# Side-chain replacements in a minibinder against a cytidyltransferase-like domain

The site on this cytidyltransferase-like domain-containing protein posed a problem of mixed chemistry. Its helices and loops presented nonpolar side chains, charges of both signs and exposed backbone, so a binder had to cover the greasy patches while leaving the polar groups with partners or access to water. The binder examined here had 63 residues and met the site mainly through two helices.

Target sequence: MKTVLVSGFFDPLHRGHIEYFREAKKLGDKLIVHVHRDECCVKKKGYCFMPLEDRKAVLEAIKYVDEVVVCGEDCDLTVAKDLERIKPDIFAKGGDRTLENLPKSEVETCRKFGIEIAFGVGGGKVQSSSWLVNKFRKAKLKSEG

Starting binder sequence: QESIRLSDRQLAAYRRLFERVAREFGPEADMSRFFNWDRPGYEVSPDRLDAMDRELERLARAA

Co-folded model of the target and the binder:
């Protein structure tokens, strides 16, 4: 069974989140949605519109979502500690996240525990950390020729 | 884009949100326009969810 983790505030849910979940679910067998606590939401945005319990209720009813897990109490606005705790097979990132702008602690944790990072989920073409590394290596060798 | 079928749980969560918004931003911040609450088995399009999120961000920034 291949598990996929996605993460966000979902305060409240919008169109991009639905696309994100749908495409992330296609990457594996079980989609786990990691949701940040209200305190993290306030720290990041300055406000929180929906309390965690209501955000969880909405997420749990979405057909692509198999499980909802809450961010640990040590909120540093990254998923790194929870990636270590959950150890999904795939950590799926959407939006404009790249290997270069993802928090380094998340990248390091994924490398340490063999978690694949998939980028571009929900916005079109999907790329993974393994695929991206091989592509850069191949292109670099050709450009030096 | 696939619409989301709202159950009673999700409708209640959104009603609580809209009541809070009305308290904090006044009755003119009527978020109910994004949902048709009177229909059993209401479905909401992703575009309406997106419009609601954008309006909430506008209200929060103007406050």
């Amino acid at each position: 069974m291949k598990t996929v983790l996605v993460s966000g505030f979902f305060d409240p849910l919008h169109r991009g989140h639905i696309e994100y979940f749908r495409e992330a679910k296609k990457l594996g067998d079980k989609l786990i949605v990691h949701v940040h606590r209200d305190e993290c939401c306030v720290k990041k945005k300055g406000y929180c519109f929906m309390p965690l319990e209501d955000r969880k209720a909405v997420l749990e009813a979405i057909k692509y979502v198999d499980e909802v897990v809450v961010c640990g109490e040590d909120c540093d606005l990254t998923v790194a500690k929870d990636l270590e705790r959950i150890k999904p097979d795939i950590f799926a990132k959407g939006g404009d996240r790249t290997l270069e702008n993802l928090p380094k602690s998340e990248v390091e944790t994924c490398r340490k525990f063999g978690i694949e990072i998939a980028f571009g989920v929900g916005g079109g073409k999907v790329q993974s950390s393994s695929w991206l590394v091989n592509k850069f290596r191949k292109a670099k060798l050709k450009s030096e020729g | 884009q696939e619409s989301i079928r709202l159950s009673d749980r999700q409708l209640a969560a959104y009603r609580r949100l809209f009541e809070r918004v009305a308290r904090e931003f006044g009755p003119e911040a009527d978020m109910s326009r994004f949902f048709n609450w009177d229909r059993p088995g209401y479905e909401v399009s992703p575009d309406r969810l997106d419009a609601m999120d954008r309006e909430l961000e506008r209200l929060a920034r103007a406050a």

All structures and outcomes described here were computed, and none was measured in an experiment. Each mutant was compared with its parent, the best design up to that point, and replacements were carried forward only where stated.

## The binder's helices and their polar surroundings

With L49A, the binder's predicted hold on the target became much looser. In the parent, Leu49 of the binder's second helix rested against target His14. The mutant could not be placed reliably on the target, but alanine was probably too short to supply the same packing.

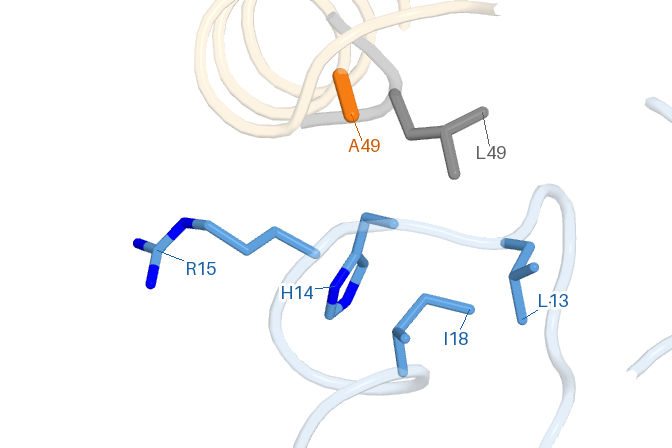
L49A overlaid on the parent's pose, with the old side chain gray, the new one orange and target Leu13, His14, Arg15 and Ile18 blue. Throughout, dashed lines are the polar contacts of just the one model drawn; a bond that most other predictions lack is treated as absent in the text.

E2Q and R20K together greatly weakened predicted binding. Binder Glu2 had formed a salt bridge with target Lys63 and a hydrogen bond to Tyr64, while binder Arg20 had hydrogen-bonded to the target backbone at Cys48 and Phe49. Glutamine lacks the charge of glutamate, and lysine lacks arginine's broad array of hydrogen-bond donors. No dependable complex emerged, and the two effects could not be separated.

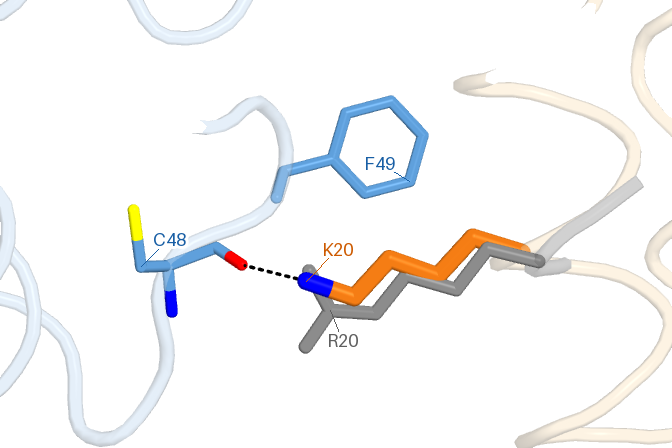
R20K beside target Cys48 and Phe49.

When P46R was examined, modelled binding was sharply diminished. Binder Pro46 had lain against target Arg15. The mutant's position was uncertain, although repulsion between the two arginines was a plausible cause.

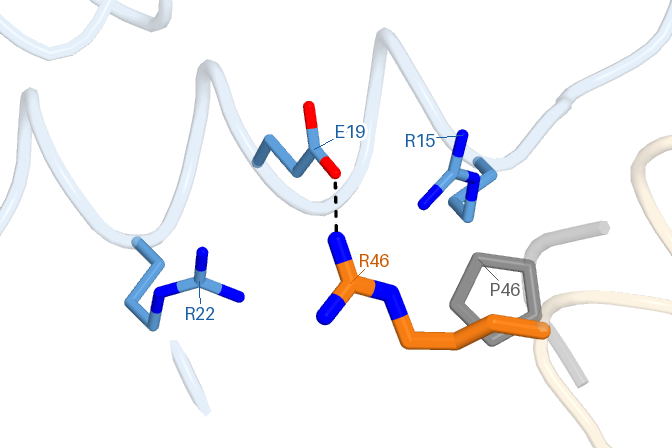
P46R with target Arg15, Glu19 and Arg22.

The pair R16Y and D50K left the computed hold far looser. Binder Arg16 had made a salt bridge with target Asp54, and binder Asp50 had sat against target Arg15. One replacement thus removed a charge partner, and the other would bring like charges together. Either could have been responsible, and no trustworthy pose was obtained.

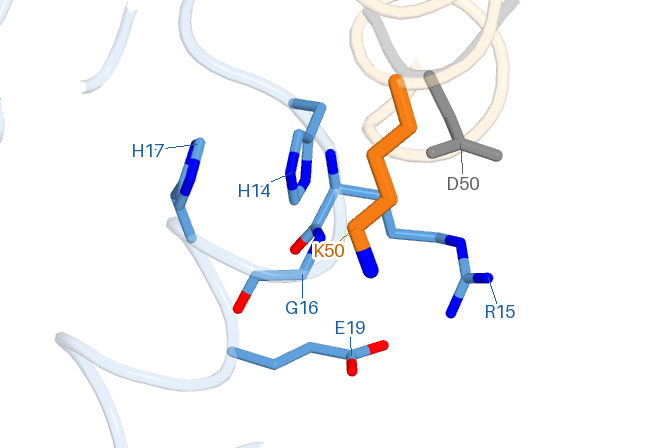
D50K overlaid on the parent's pose, near target His14, Arg15, His17 and Glu19.

R16K weakened predicted binding. Lysine kept the positive charge that had paired with target Asp54, yet the mutant had no well-defined placement. Charge alone therefore seemed insufficient, perhaps because arginine reaches farther and its flat guanidinium group can engage both oxygens of a carboxylate.

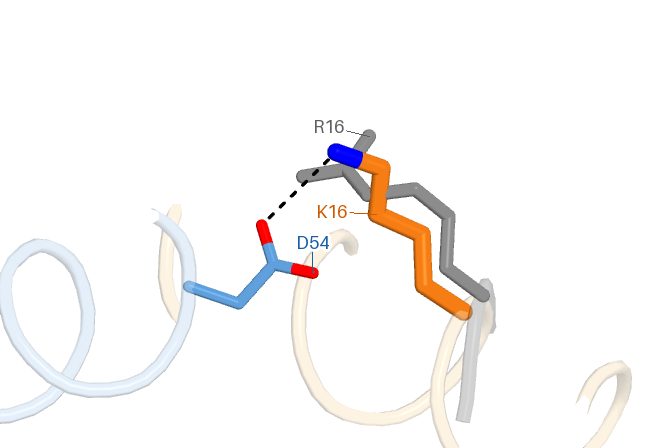
R16K opposite target Asp54.

In the R20M mutant, expected binding was greatly diminished. Methionine is long and flexible, but its side chain cannot donate the hydrogen bonds that binder Arg20 had made to the backbone of target Cys48 and Phe49. Those bonds probably anchored the first helix to this loop, though the mutant complex was too uncertain to confirm it.

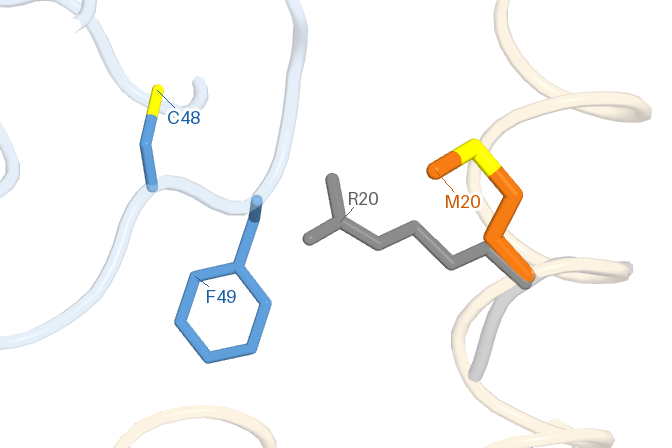
R20M overlaid on the parent's pose, beside target Cys48 and Phe49.

## The target helix around Val58

Q10A made the predicted hold tighter, and this mutant became the parent. Binder Gln10 had hydrogen-bonded to the backbone of target Ala57 and touched Ala61. Alanine instead settled against target Val58, while binder Leu49 gained contact with target Ile18. A methyl group apparently suited this nonpolar helix face well enough to outweigh the lost hydrogen bond.

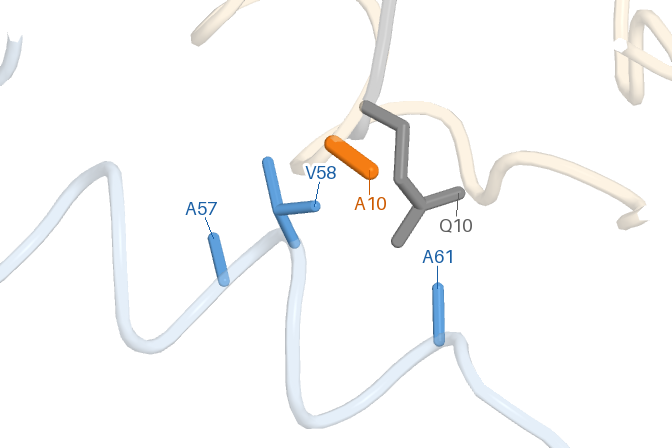
Q10A with target Ala57, Val58 and Ala61.

## The target loops around Pro12 and Tyr47

E57P reduced computed binding. Binder Glu57 had only grazed target Lys45, and proline made similarly faint contact with Tyr47 and Phe49. Elsewhere, binder Asp50 gained a hydrogen bond to the backbone of target Arg15, but binder Met52 lost its packing against target Pro12. Proline has no backbone NH and may have distorted the second helix.

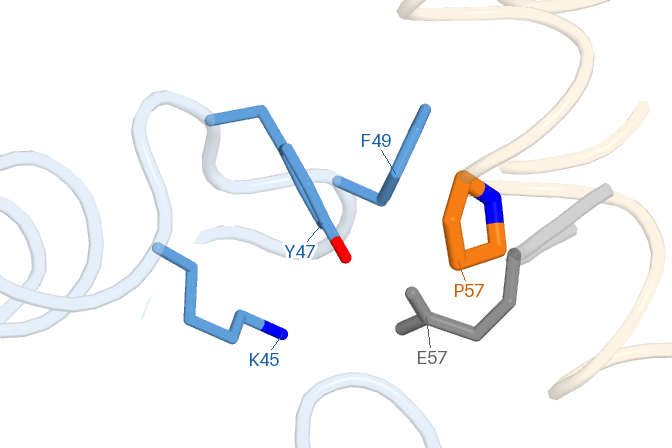
E57P near target Lys45, Tyr47 and Phe49.

M52E was examined next, and predicted binding fell steeply. Binder Met52 had covered the nonpolar ring of target Pro12. The mutant could not be positioned with confidence, but a carboxylate there would probably have had to shed water without gaining a partner.

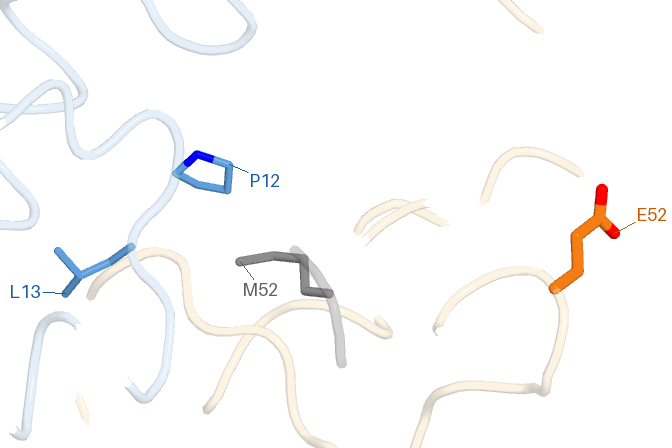
M52E overlaid on the parent's pose, beside target Pro12 and Leu13.

With D53S and A60R together, the modelled hold was tighter, and both were carried forward. Binder Asp53 had pressed against target His14, whereas serine only brushed Pro12, Leu13 and His14. Binder Ala60 had contacted target Tyr47 in the parent, and arginine reached both Tyr47 and Phe49. Binder Asp50 also gained a hydrogen bond to the backbone of target Arg15. Arginine often lies favorably against aromatic rings, but neither replacement was tested alone.

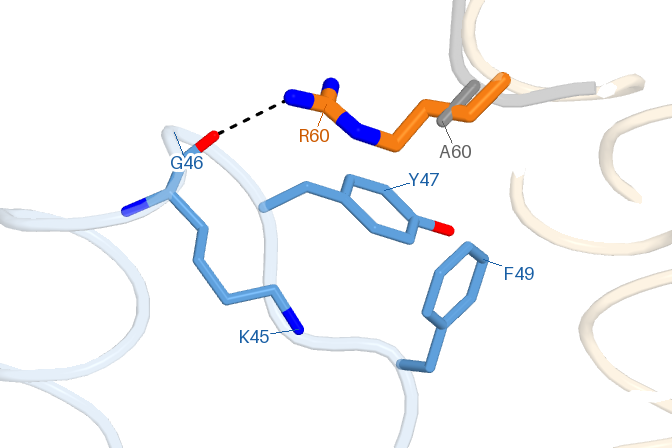
A60R with target Lys45, Gly46, Tyr47 and Phe49.

L49R severely weakened predicted binding. In this parent, binder Leu49 lay against target Ile18, and the mutant gave no reliable complex. Taken with L49A, the result suggested that the position needed both bulk and nonpolar character.

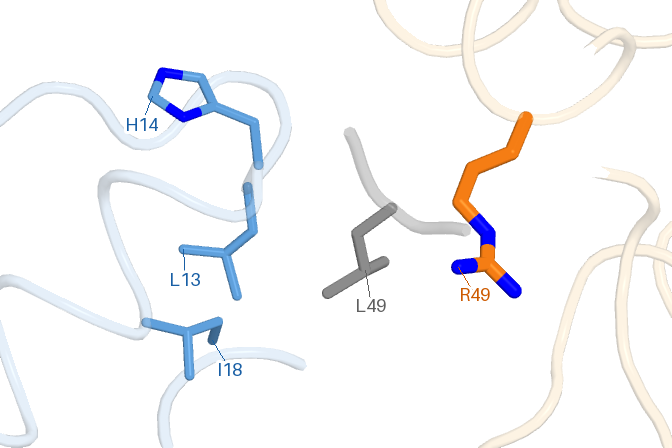
L49R overlaid on the parent's pose, among target Leu13, His14 and Ile18.

## The binder's first helix and the surface around target Met50

On testing Y14A, computed binding was greatly diminished. The ring of binder Tyr14 had spanned target Met50 and Val58, whereas alanine made no lasting contact. Binder Glu2 also lost target Tyr64, and binder Ile4 exchanged target Ile18 for Ala61. Although binder Leu49 gained target Leu13, this apparently could not make up for the missing ring.

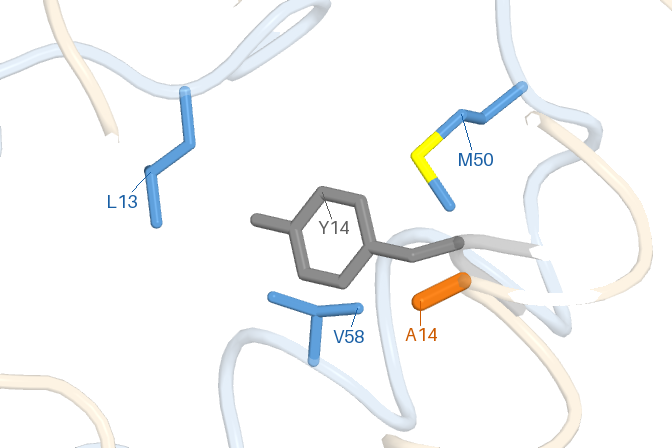
Y14A with target Leu13, Met50 and Val58.

A13M left the predicted hold much looser. Binder Ala13 had touched target Asp54, and methionine extended that contact to Ala57 and Val58, while binder Asp50 lost its hydrogen bond to the backbone of target Arg15. The larger side chain may have wedged apart closely fitted helices, so that added contact came at the expense of overall fit.

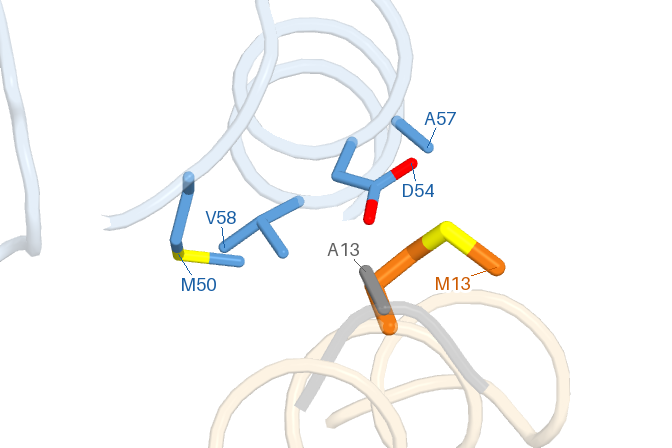
A13M among target Met50, Asp54, Ala57 and Val58.

E24Y with D50E had essentially no effect on predicted binding, and the parent was retained. Binder Glu24 had hydrogen-bonded to target Tyr47, but tyrosine found no consistent partner. At binder position 50, glutamate kept the packing and backbone hydrogen bond with target Arg15 but lost the salt bridge. Either the lost interactions mattered little or the replacements offset each other.

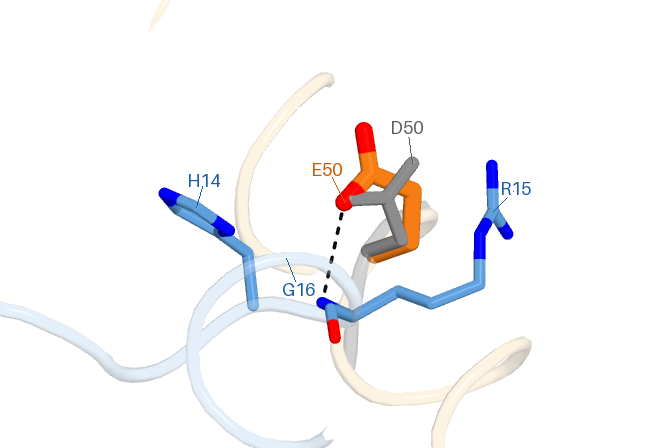
D50E beside target His14, Arg15 and Gly16.

When L17W was examined, modelled binding dropped sharply. Binder Leu17 had nestled against target Phe49 and Met50. Tryptophan kept both, reached Pro12 and hydrogen-bonded to the Phe49 backbone, and further packing appeared elsewhere. However, binder Glu2 lost contacts with target Arg22 and Tyr64, and binder Ile4 lost target Ile62. Accommodating the large ring may have shifted the binder and loosened its N-terminal segment.

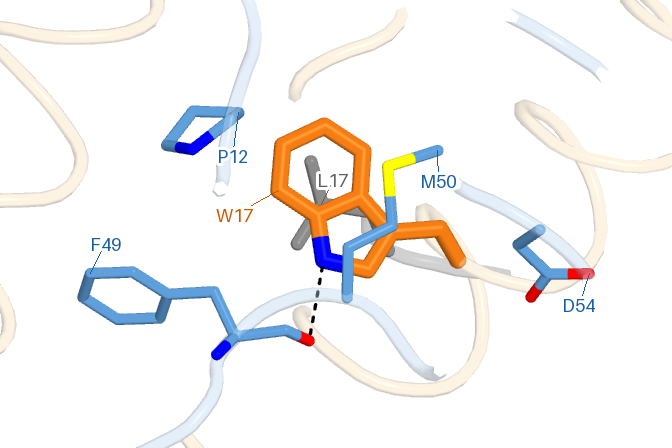
L17W with target Pro12, Phe49, Met50 and Asp54.

## The target helices bearing Arg15 and Val58

P46L tightened the expected hold and was carried forward. Like proline, leucine lay against target Arg15 and Ile18, and binder Leu49 now also touched target Leu13. Leucine probably covered these hydrocarbon surfaces more fully, without the positive charge that P46R had introduced.

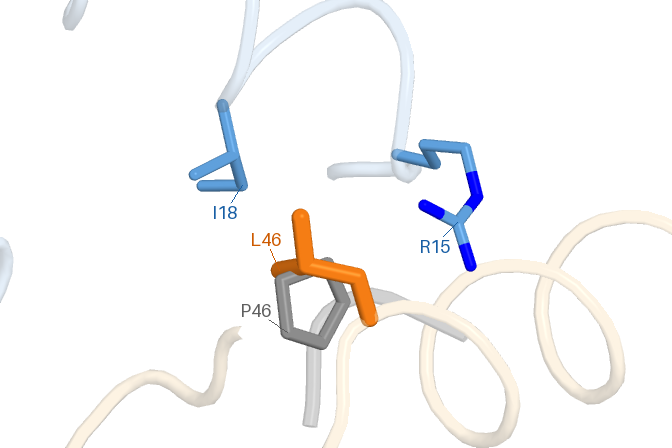
P46L beside target Arg15 and Ile18.

A10W greatly weakened predicted binding. Tryptophan contacted target Val58 as alanine had, but binder Ile4 lost its contact with target Ile62. Since alanine outranked both glutamine and tryptophan, space at this position appeared to be limited.

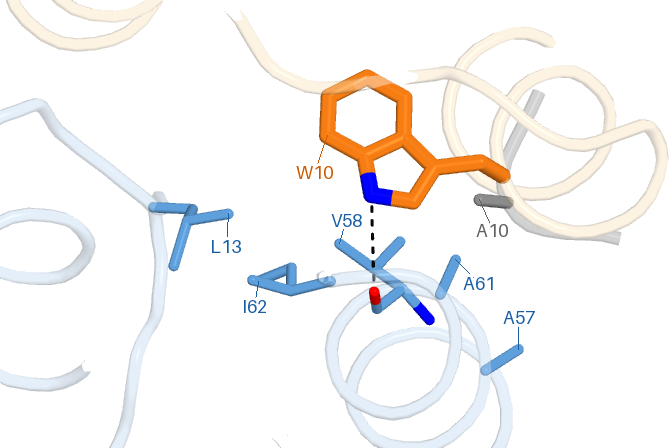
A10W among target Leu13, Ala57, Val58, Ala61 and Ile62.

In the D50T mutant, computed binding was practically unaffected, and the parent was kept. Threonine preserved the hydrogen bond to the backbone of target Arg15 but leaned on His14 instead of Arg15, while binder Ser53 lost its packing against target His14. A negative charge thus seemed dispensable at binder position 50.

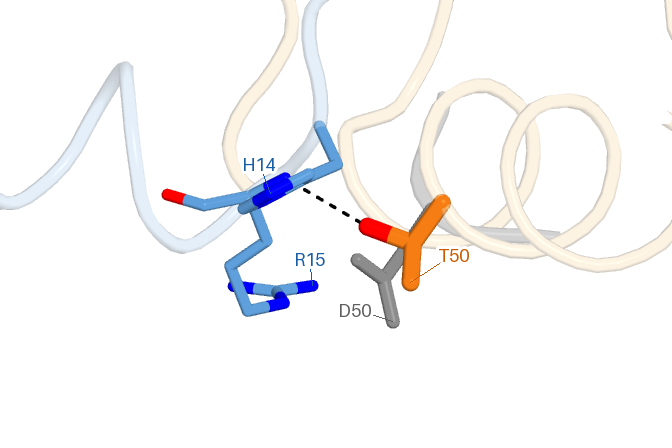
D50T with target His14 and Arg15.

## The interface as a whole

The best design of the series carried Q10A, P46L, D53S and A60R. Its predicted binding was far better than that of the starting design, and its interface was modelled with confidence.

Final binder sequence: QESIRLSDRALAAYRRLFERVAREFGPEADMSRFFNWDRPGYEVSLDRLDAMSRELERLRRAA

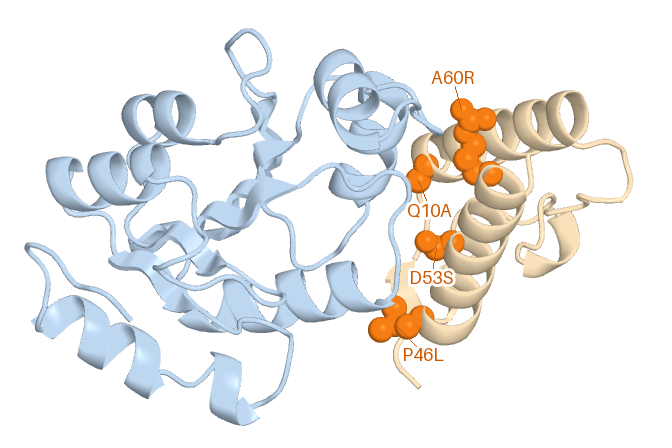
The final complex, with the target pale blue, the binder pale orange and the side chains that differ from the start shown as orange spheres.

On the binder's first helix, the predictions favored closely matched side-chain sizes: alanines at positions 10 and 13 against target Val58 and Asp54, an aromatic Tyr14 across target Met50 and Val58, and a medium-sized Leu17 against target Phe49 and Met50. Arginine was preferred at binder position 16 to pair with target Asp54, and at position 20 to bond to the backbone of target Cys48 and Phe49.

On the second helix, they favored nonpolar Leu46, Leu49 and Met52 over the target surface from Pro12 to Ile18. Binder Ser53 and Arg60 were favored as a pair, with the arginine against target Tyr47 and Phe49, and position 50 tolerated several side chains that hydrogen-bonded to the backbone of target Arg15. The predictions argued against added bulk at binder positions 10, 13 and 17, trimming 14 or 49 to alanine, arginine at 46 or 49, glutamate at 52, and proline within the helix at 57.